The target was a DUF899 domain-containing protein.

Target sequence: MSLPEIVSREQWRAAREELRRREESARREREALGAERRRLPMVEVDPEYLFEGGDGKATLLDLFEGRSQLVVHHFMFAPEWVTGCPCCAAFLDQVGHLAHLRARDTSFAAVSRAPFTRILPFKARMGWTVPWYSSAPGDFNDDFEATVRDGGKPVERPGLSCFLRDRDRVFHTYSVYDADLDELGTTAALLDLTALGRRPAGSQALRLHDEYDF

Starting minibinder: MGDKPLSPEQIEKMKEHMKEEGGEYYEYFLELLEEAEKEGKLNFKDIQIYFERLYEKLERKRR

In silico complex, binder last:
């Protein structure tokens, strides 16, 4: 890929300003979709879906930690795997400090079908402090399409599901899966601002963050 | 990477994480690392196997 044209500061400002207007138009469109998303109807769901976590058994209601909103990361980690999916690991690396969500009355948790005994050492290896639960004791992954059946064989699927709590009642409000998560990660967002973009020459394939060659 | 020996730095990071996040599993994690080292199996794949065996042992004691 050839390098962009080298120009004067003034020429750059003009080009940048022209692009800004197009960026503002796209942002307004994105905001309108956000408003539509918030108007989606919701489905009441079982607050007692069963999980296993660091303190033993937990329910879907418990994952809220007393807050009104919950975001669940459907982290691909099948029971027979040694490590979780690198794509989900890369996403979780980008979630950052949960204080900012919690200050807005919103909890975040990762959920995987793997037994908690597989999750905990992997979590320790990767250094994450995000609450992470195994859905193995119950049907959560199947019911929220984080595990889908392909010819009867279970297949893991990455995604996010959002829930609202009203006292002891839980409602499913939104889900997004697969490639639709791409716009939520900060790595791709930052690279999209750069001149060489997402795949400069010499880029490594996606790996767990401790597996890159540096 | 599952078969590659964990570096001393990786082991220390895992210990620190388990101390903060592992609850009752922390002391048992330290024991399993000693066992894995004695057998020349300080790699992530084998650590997962040792950890699974530890969990089964703890579940029997809770019964």
């Amino acid at each position: 890929m050839s390098l962009p044209e080298i120009v004067s500061r003034e020429q750059w400002r003009a080009a940048r300003e022209e692009l800004r207007r197009r960026e503002e138009s796209a942002r307004r469109e994105r905001e309108a979709l956000g408003a539509e998303r918030r108007r989606l109807p919701m489905v009441e769901v079982d607050p007692e879906y069963l999980f296993e976590g660091g303190d033993g058994k937990a329910t879907l209601l418990d994952l809220f930690e007393g807050r009104s909103q919950l975001v669940v990361h459907h982290f691909m980690f099948a029971p027979e795997w040694v490590t979780g999916c690198p794509c989900c690991a890369a996403f979780l690396d980008q979630v950052g400090h949960l204080a900012h969500l919690r200050a807005r009355d919103t909890s975040f948790a990762a959920v995987s079908r793997a037994p908690f005994t597989r999750i905990l050492p992997f979590k320790a290896r990767m250094g994450w402090t995000v609450p992470w639960y195994s859905s193995a004791p119950g049907d959560f992954n199947d019911d929220f399409e984080a595990t889908v059946r392909d010819g009867g064989k279970p297949v893991e699927r990455p995604g996010l599901s959002c829930f609202l709590r009203d006292r002891d009642r839980v409602f499913h409000t939104y889900s997004v899966y697969d490639a639709d998560l791409d716009e939520l990660g900060t790595t791709a967002a930052l690279l999209d601002l750069t001149a060489l973009g997402r795949r400069p020459a010499g880029s490594q394939a996606l790996r767990l963050h401790d597996e890159y060659d540096f | 990477m599952g078969d590659k020996p964990l570096s001393p730095e990786q082991i220390e990071k895992m210990k620190e994480h388990m101390k903060e996040e592992g609850g009752e599993y922390y002391e048992y994690f330290l024991e399993l690392l000693e066992e894995a080292e004695k057998e020349g199996k300080l790699n992530f794949k084998d650590i997962q196997i040792y950890f699974e065996r530890l969990y089964e042992k703890l579940e029997r004691k809770r019964r």

All the structures and binding outcomes here were computed predictions, and none was measured.

## Variant 1: G2->N

Let's talk about G2->N, in a loop at the binder's N-terminus. The starting design could not be placed reliably on the target, so G2 had no contacts to assign. The mutation helped predicted binding, and this variant became the reference, the best design so far and the basis for the next mutation. N2 rested against target V82 and hydrogen-bonded to R125, probably providing a foothold that glycine, with no side chain, could not.

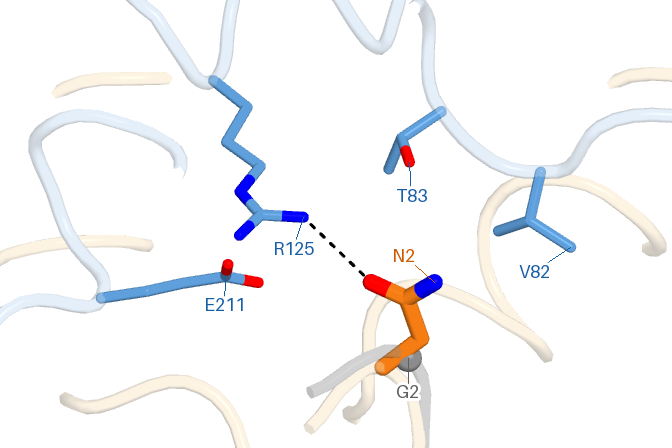
G2->N near target V82, T83, R125 and E211, with the old residue gray, the new one orange and target residues blue. In every panel, a dashed line is a polar contact in that particular model; some don't hold up in repeat predictions, and the text doesn't count them.

## Variant 2: Q48->N

Q48->N shortened a side chain in the binder's third helix by one methylene. Q48 hydrogen-bonded to the target backbone at V82 and R118 and lay against R118 and P121. In the prediction, this appeared to compromise binding severely, and no reliable binding mode remained. Asparagine kept the amide but presumably lacked the reach to make both bonds. Q48 stayed.

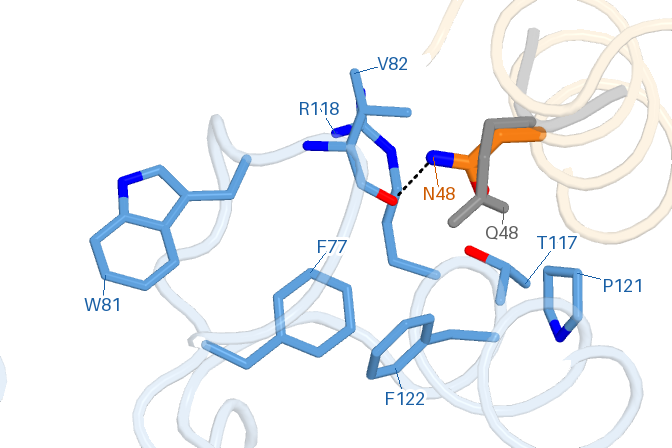
Q48->N with target V82, R118 and P121.

## Variant 3: H17->A

In the binder's first helix, H17->A removed a ring that touched target K123, A124 and G127 and hydrogen-bonded to the backbone of W128. The predicted change in binding was a large decrease. The binder's placement became uncertain, likely because a methyl group could neither cover that patch nor supply the bond. The reference kept H17.

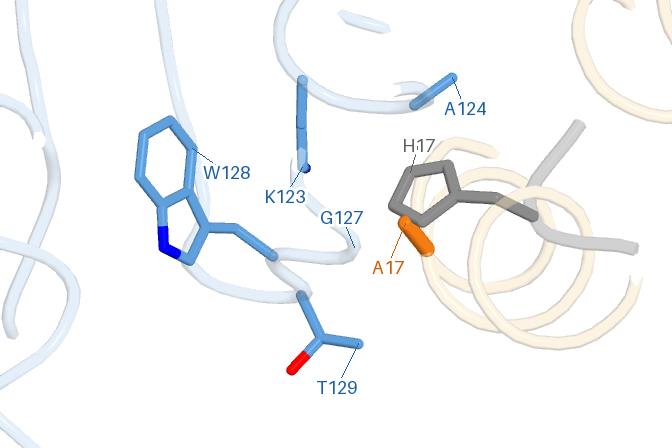
H17->A beside target K123, A124, G127 and W128.

## Variant 4: Q10->K

Q10->K added a positive charge to helix 1, where glutamine had only grazed target D210. The modelled interaction benefited, and K10 joined N2 in the reference. The lysine formed a salt bridge with D210 and a hydrogen bond to the target backbone at R125. Its length and charge apparently turned a marginal contact into a useful one.

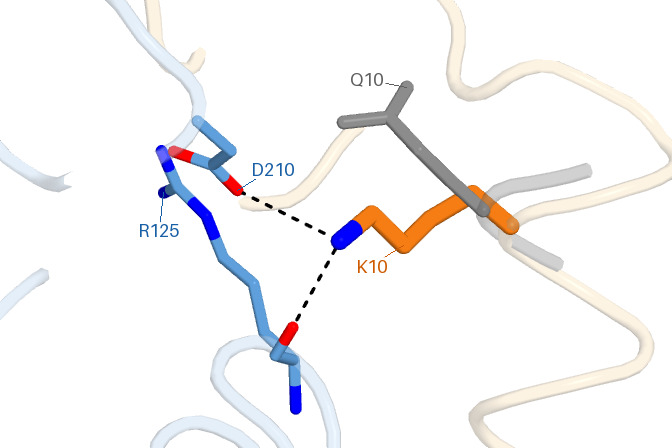
Q10->K with target R125 and D210.

## Variant 5: E21->P

E21->P replaced a helix 1 glutamate that formed a salt bridge with target K123. Here's what it did: it sharply lowered predicted affinity, leaving no trustworthy arrangement of the complex. Proline removed the charge and, lacking a backbone NH, may also have distorted the helix. The mutation was dropped.

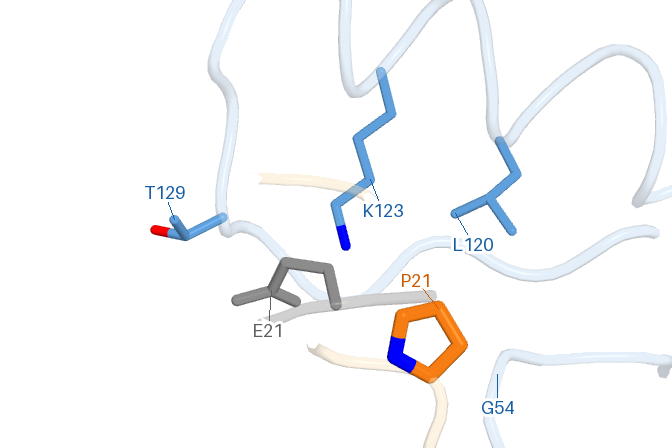
E21->P laid onto the earlier design's pose, near target L120, K123 and T129.

## Variant 6: Q48->E

Q48->E put an acid in place of the binder amide that bonded to the target backbone at V82 and R118. Following this mutation, the binder was predicted to bind far more weakly, so Q48 stayed. The binder shifted, with E48 touching target V82 and T83 and pairing with R125, but sitting near the like-charged E211. Binder N2 lost its contacts, and F44 traded target V82 for D210. Glutamate cannot donate hydrogen bonds as glutamine does, which may explain the rearrangement.

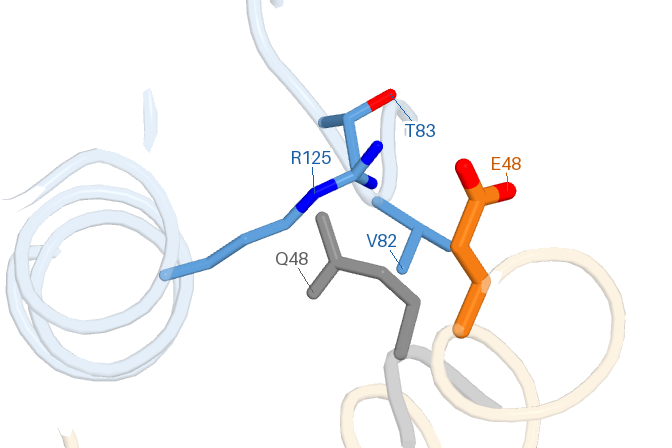
Q48->E with target V82, T83 and R125, the old binder laid onto the new pose.

## Variant 7: F51->L

Now consider F51->L, in helix 3, where the ring lay against target T117, L120 and P121. It hurt predicted binding badly and was discarded. Leucine kept T117 and P121 but lost L120. Although contacts appeared elsewhere, binder K10 also lost its salt bridge to D210. The broader ring probably filled this largely nonpolar patch better.

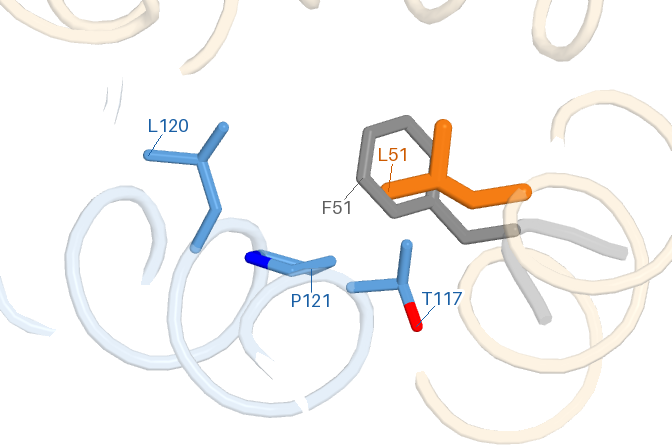
F51->L against target T117, L120 and P121.

## Variant 8: H17->Y

H17->Y enlarged the helix 1 ring that met target K123, A124, G127 and the backbone of W128. By the calculation, it appeared to boost binding, and Y17 entered the reference. Tyrosine preserved those contacts, including the hydrogen bond, and added packing against W128, while binder M18 gained target A124. The likely advantage was more covered surface with no polar bond sacrificed.

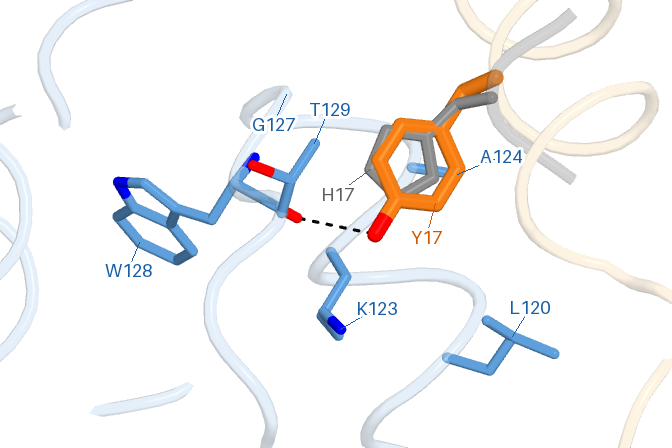
H17->Y among target K123, A124, G127 and W128.

## Variant 9: Q48->W

Q48->W brought a bulky ring to helix 3, where glutamine fitted among target V82, R118 and P121. The computed effect on binding was a steep decrease, and no convincing complex emerged. Tryptophan was probably too large and could not reproduce the amide's two backbone bonds. The reference was unchanged.

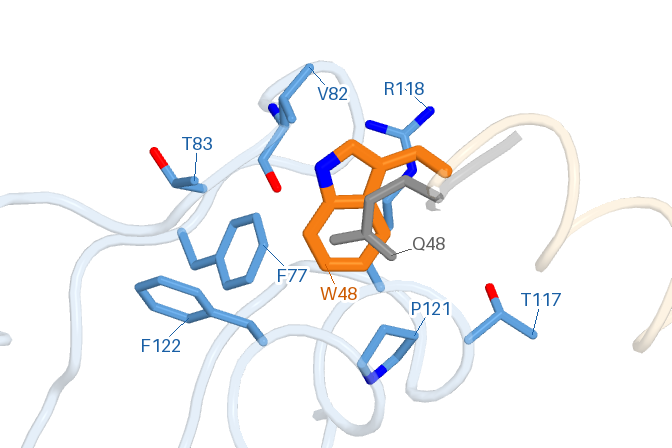
Q48->W laid onto the earlier design's pose, near target V82, R118 and P121.

## Variant 10: F44->S

F44->S put a small polar residue in helix 3, replacing a ring nestled among target V82, T83, P121, F122 and R125. The predicted interaction suffered greatly, and the binder no longer had a well-defined position. That suggested the phenylalanine served as a hydrophobic anchor, and it was retained.

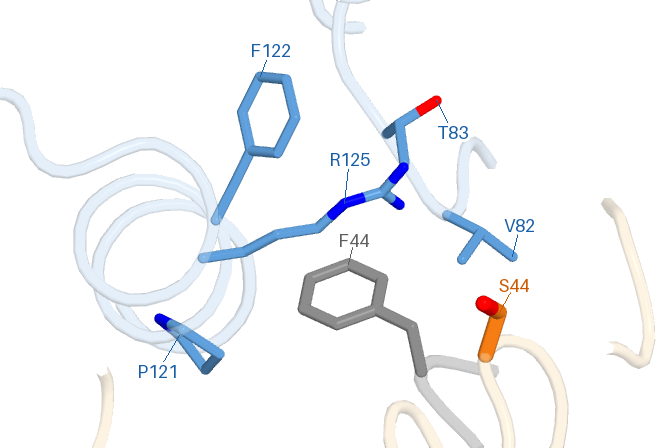
F44->S laid onto the earlier design's pose, with target V82, P121, F122 and R125.

## Variant 11: F44->P

F44->P exchanged the same binder ring, with the same target neighbors, for proline. Here's what that did: expected affinity fell steeply, with no dependable placement on the target. Like serine, proline presumably left the ring's space unfilled, and it may have strained the backbone too. F44 stayed.

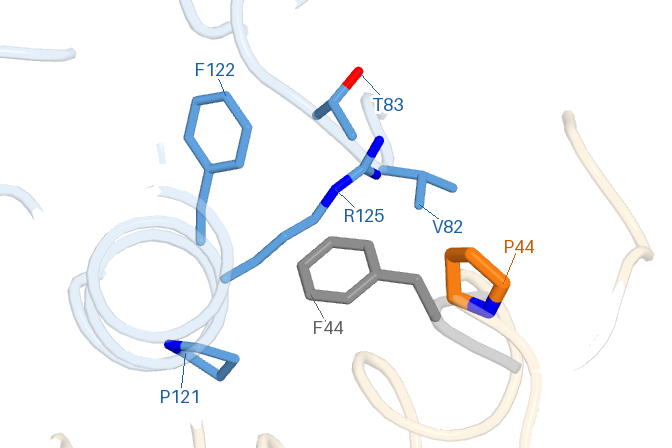
F44->P laid onto the earlier design's pose, with target V82, P121, F122 and R125.

## Variant 12: Q48->N

Q48->N came up again, now on a reference carrying K10 and Y17, with Q48 still bonded to the target backbone at V82 and R118. After the mutation, modelled binding was much weaker and the binder's position again unresolved. The gains in helix 1 apparently could not compensate for the shorter amide, and Q48 remained.

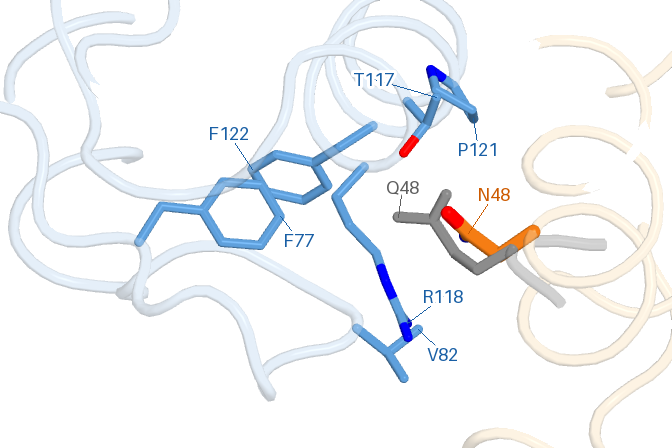
Q48->N near target V82, R118, P121 and F122.

## Variant 13: M18->Y

Let's turn to M18->Y, in helix 1, where methionine leaned on target L120 and A124. It did major harm to predicted binding, and no credible binding mode was found. A rigid aromatic ring may not have fitted where the flexible chain did. The reference kept M18.

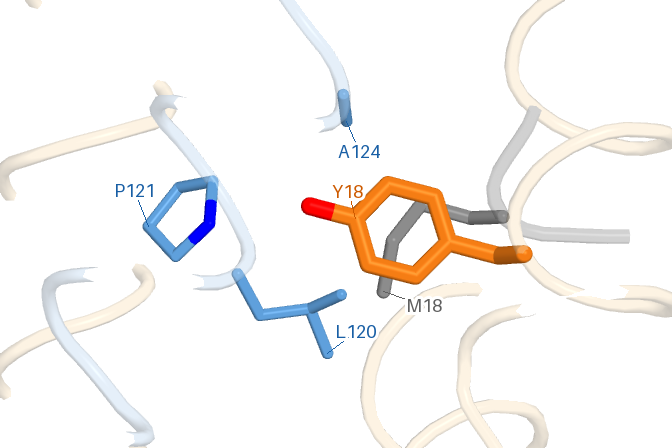
M18->Y beside target L120, P121 and A124.

## Variant 14: K45->R

K45->R swapped one positive residue for another in helix 3, where lysine touched target V82. As modelled, the mutation appeared roughly neutral, and it was not carried forward. Arginine touched V82 as well, suggesting that either long side chain could supply this contact.

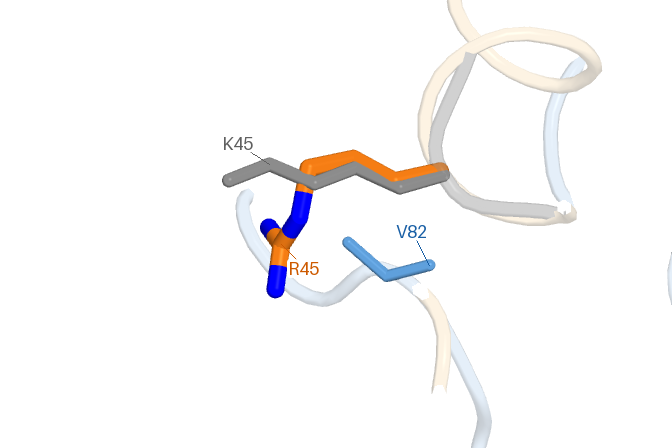
K45->R next to target V82.

## Variant 15: M18->V

M18->V placed a short, branched residue where the binder's methionine reached target L120 and A124. The predicted change was a decrease in binding, so M18 stayed. Valine lost L120 and only brushed A124, and new contacts from binder Y25 to target E52, F116 and T117 did not make up the difference. Valine was probably too short, as tyrosine was probably too bulky.

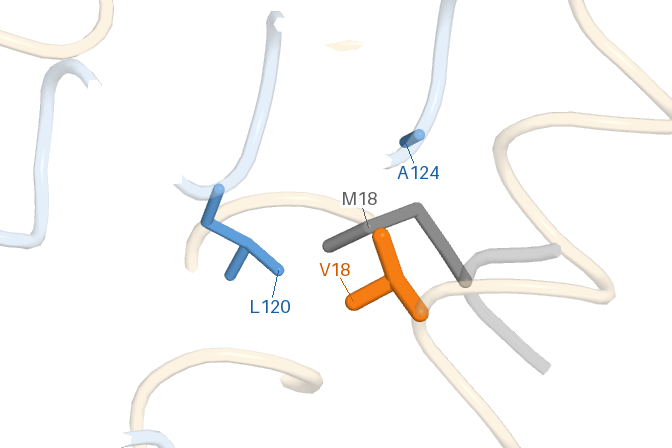
M18->V with target L120 and A124.

## Variant 16: E21->Y

E21->Y changed a helix 1 glutamate that, in this reference, no longer paired with target K123 and only skimmed L120 and T129. The computed interaction benefited, and this variant became the reference. Y21 settled against T129. A ring that added packing while remaining compatible with a helix could explain why tyrosine fared so differently from proline.

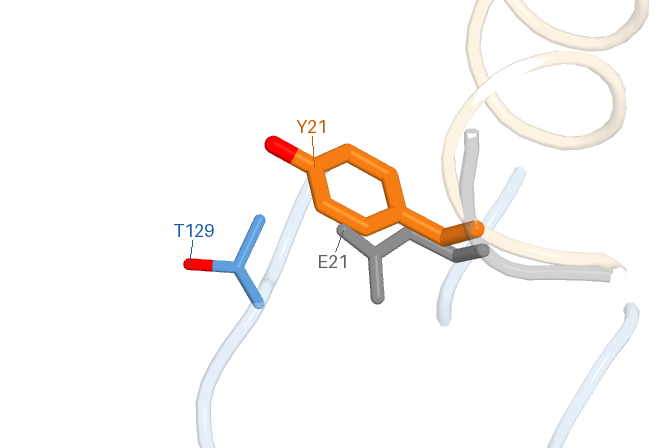
E21->Y beside target T129.

## Variant 17: F51->E

F51->E introduced a charge where the helix 3 ring covered target T117, L120 and P121. What it did was lower predicted affinity greatly, and F51 was kept. Glutamate hydrogen-bonded to T117 and the backbone of R118, and formed a salt bridge with R118, but gave up L120 and P121. Binder K10 lost its salt bridge too, and M18 its contact with A124. As with leucine, the missing ring coverage seemed to outweigh the new contacts.

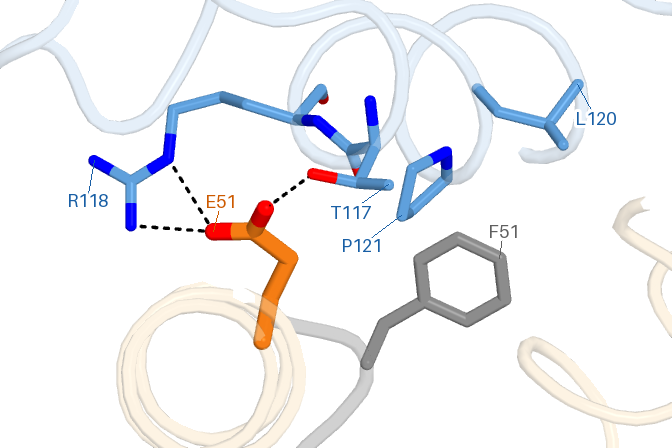
F51->E among target T117, R118, L120 and P121.

## The best design and what the target wanted

The best design was variant 16, carrying G2->N, Q10->K, H17->Y and E21->Y. It had a confidently modelled interface and was predicted to bind far better than the starting binder.

Final sequence: MNDKPLSPEKIEKMKEYMKEYGGEYYEYFLELLEEAEKEGKLNFKDIQIYFERLYEKLERKRR

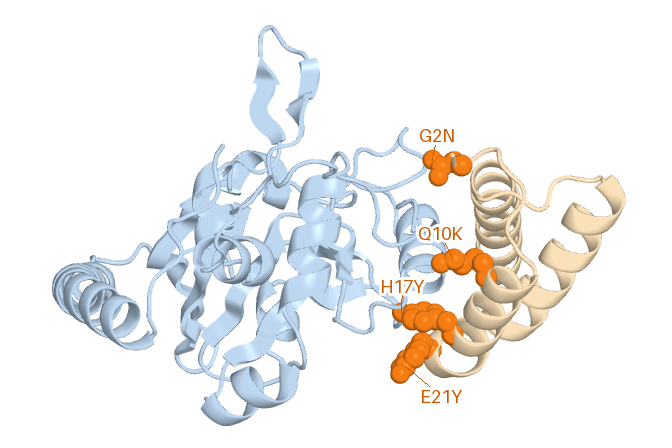
The whole final complex, with the target pale blue, the binder pale orange and side chains that differ from the start as orange spheres.

The predictions favored a binder gripping the target's T117 to R125 helix and nearby loops, mainly through its own first and third helices. In binder helix 3, they preferred phenylalanines at 44 and 51, both against target P121, and glutamine at 48, whose length and amide suited the target backbone at V82 and R118. Position 45 accepted lysine or arginine.

In binder helix 1, they favored lysine at 10 facing target D210, a hydrogen-bonding tyrosine at 17 by W128, a flexible methionine at 18 over L120 and A124, and tyrosine at 21 against T129. Asparagine at binder position 2 added a link to V82 and R125.

The predictions argued against shrinking the rings at 17, 44 or 51, putting proline at 21 or 44, making 18 bulkier or shorter, and altering the size or charge of Q48, even in exchange for a salt bridge. The predicted gains came from building on weak or absent contacts, or extending a good one while preserving its hydrogen bond.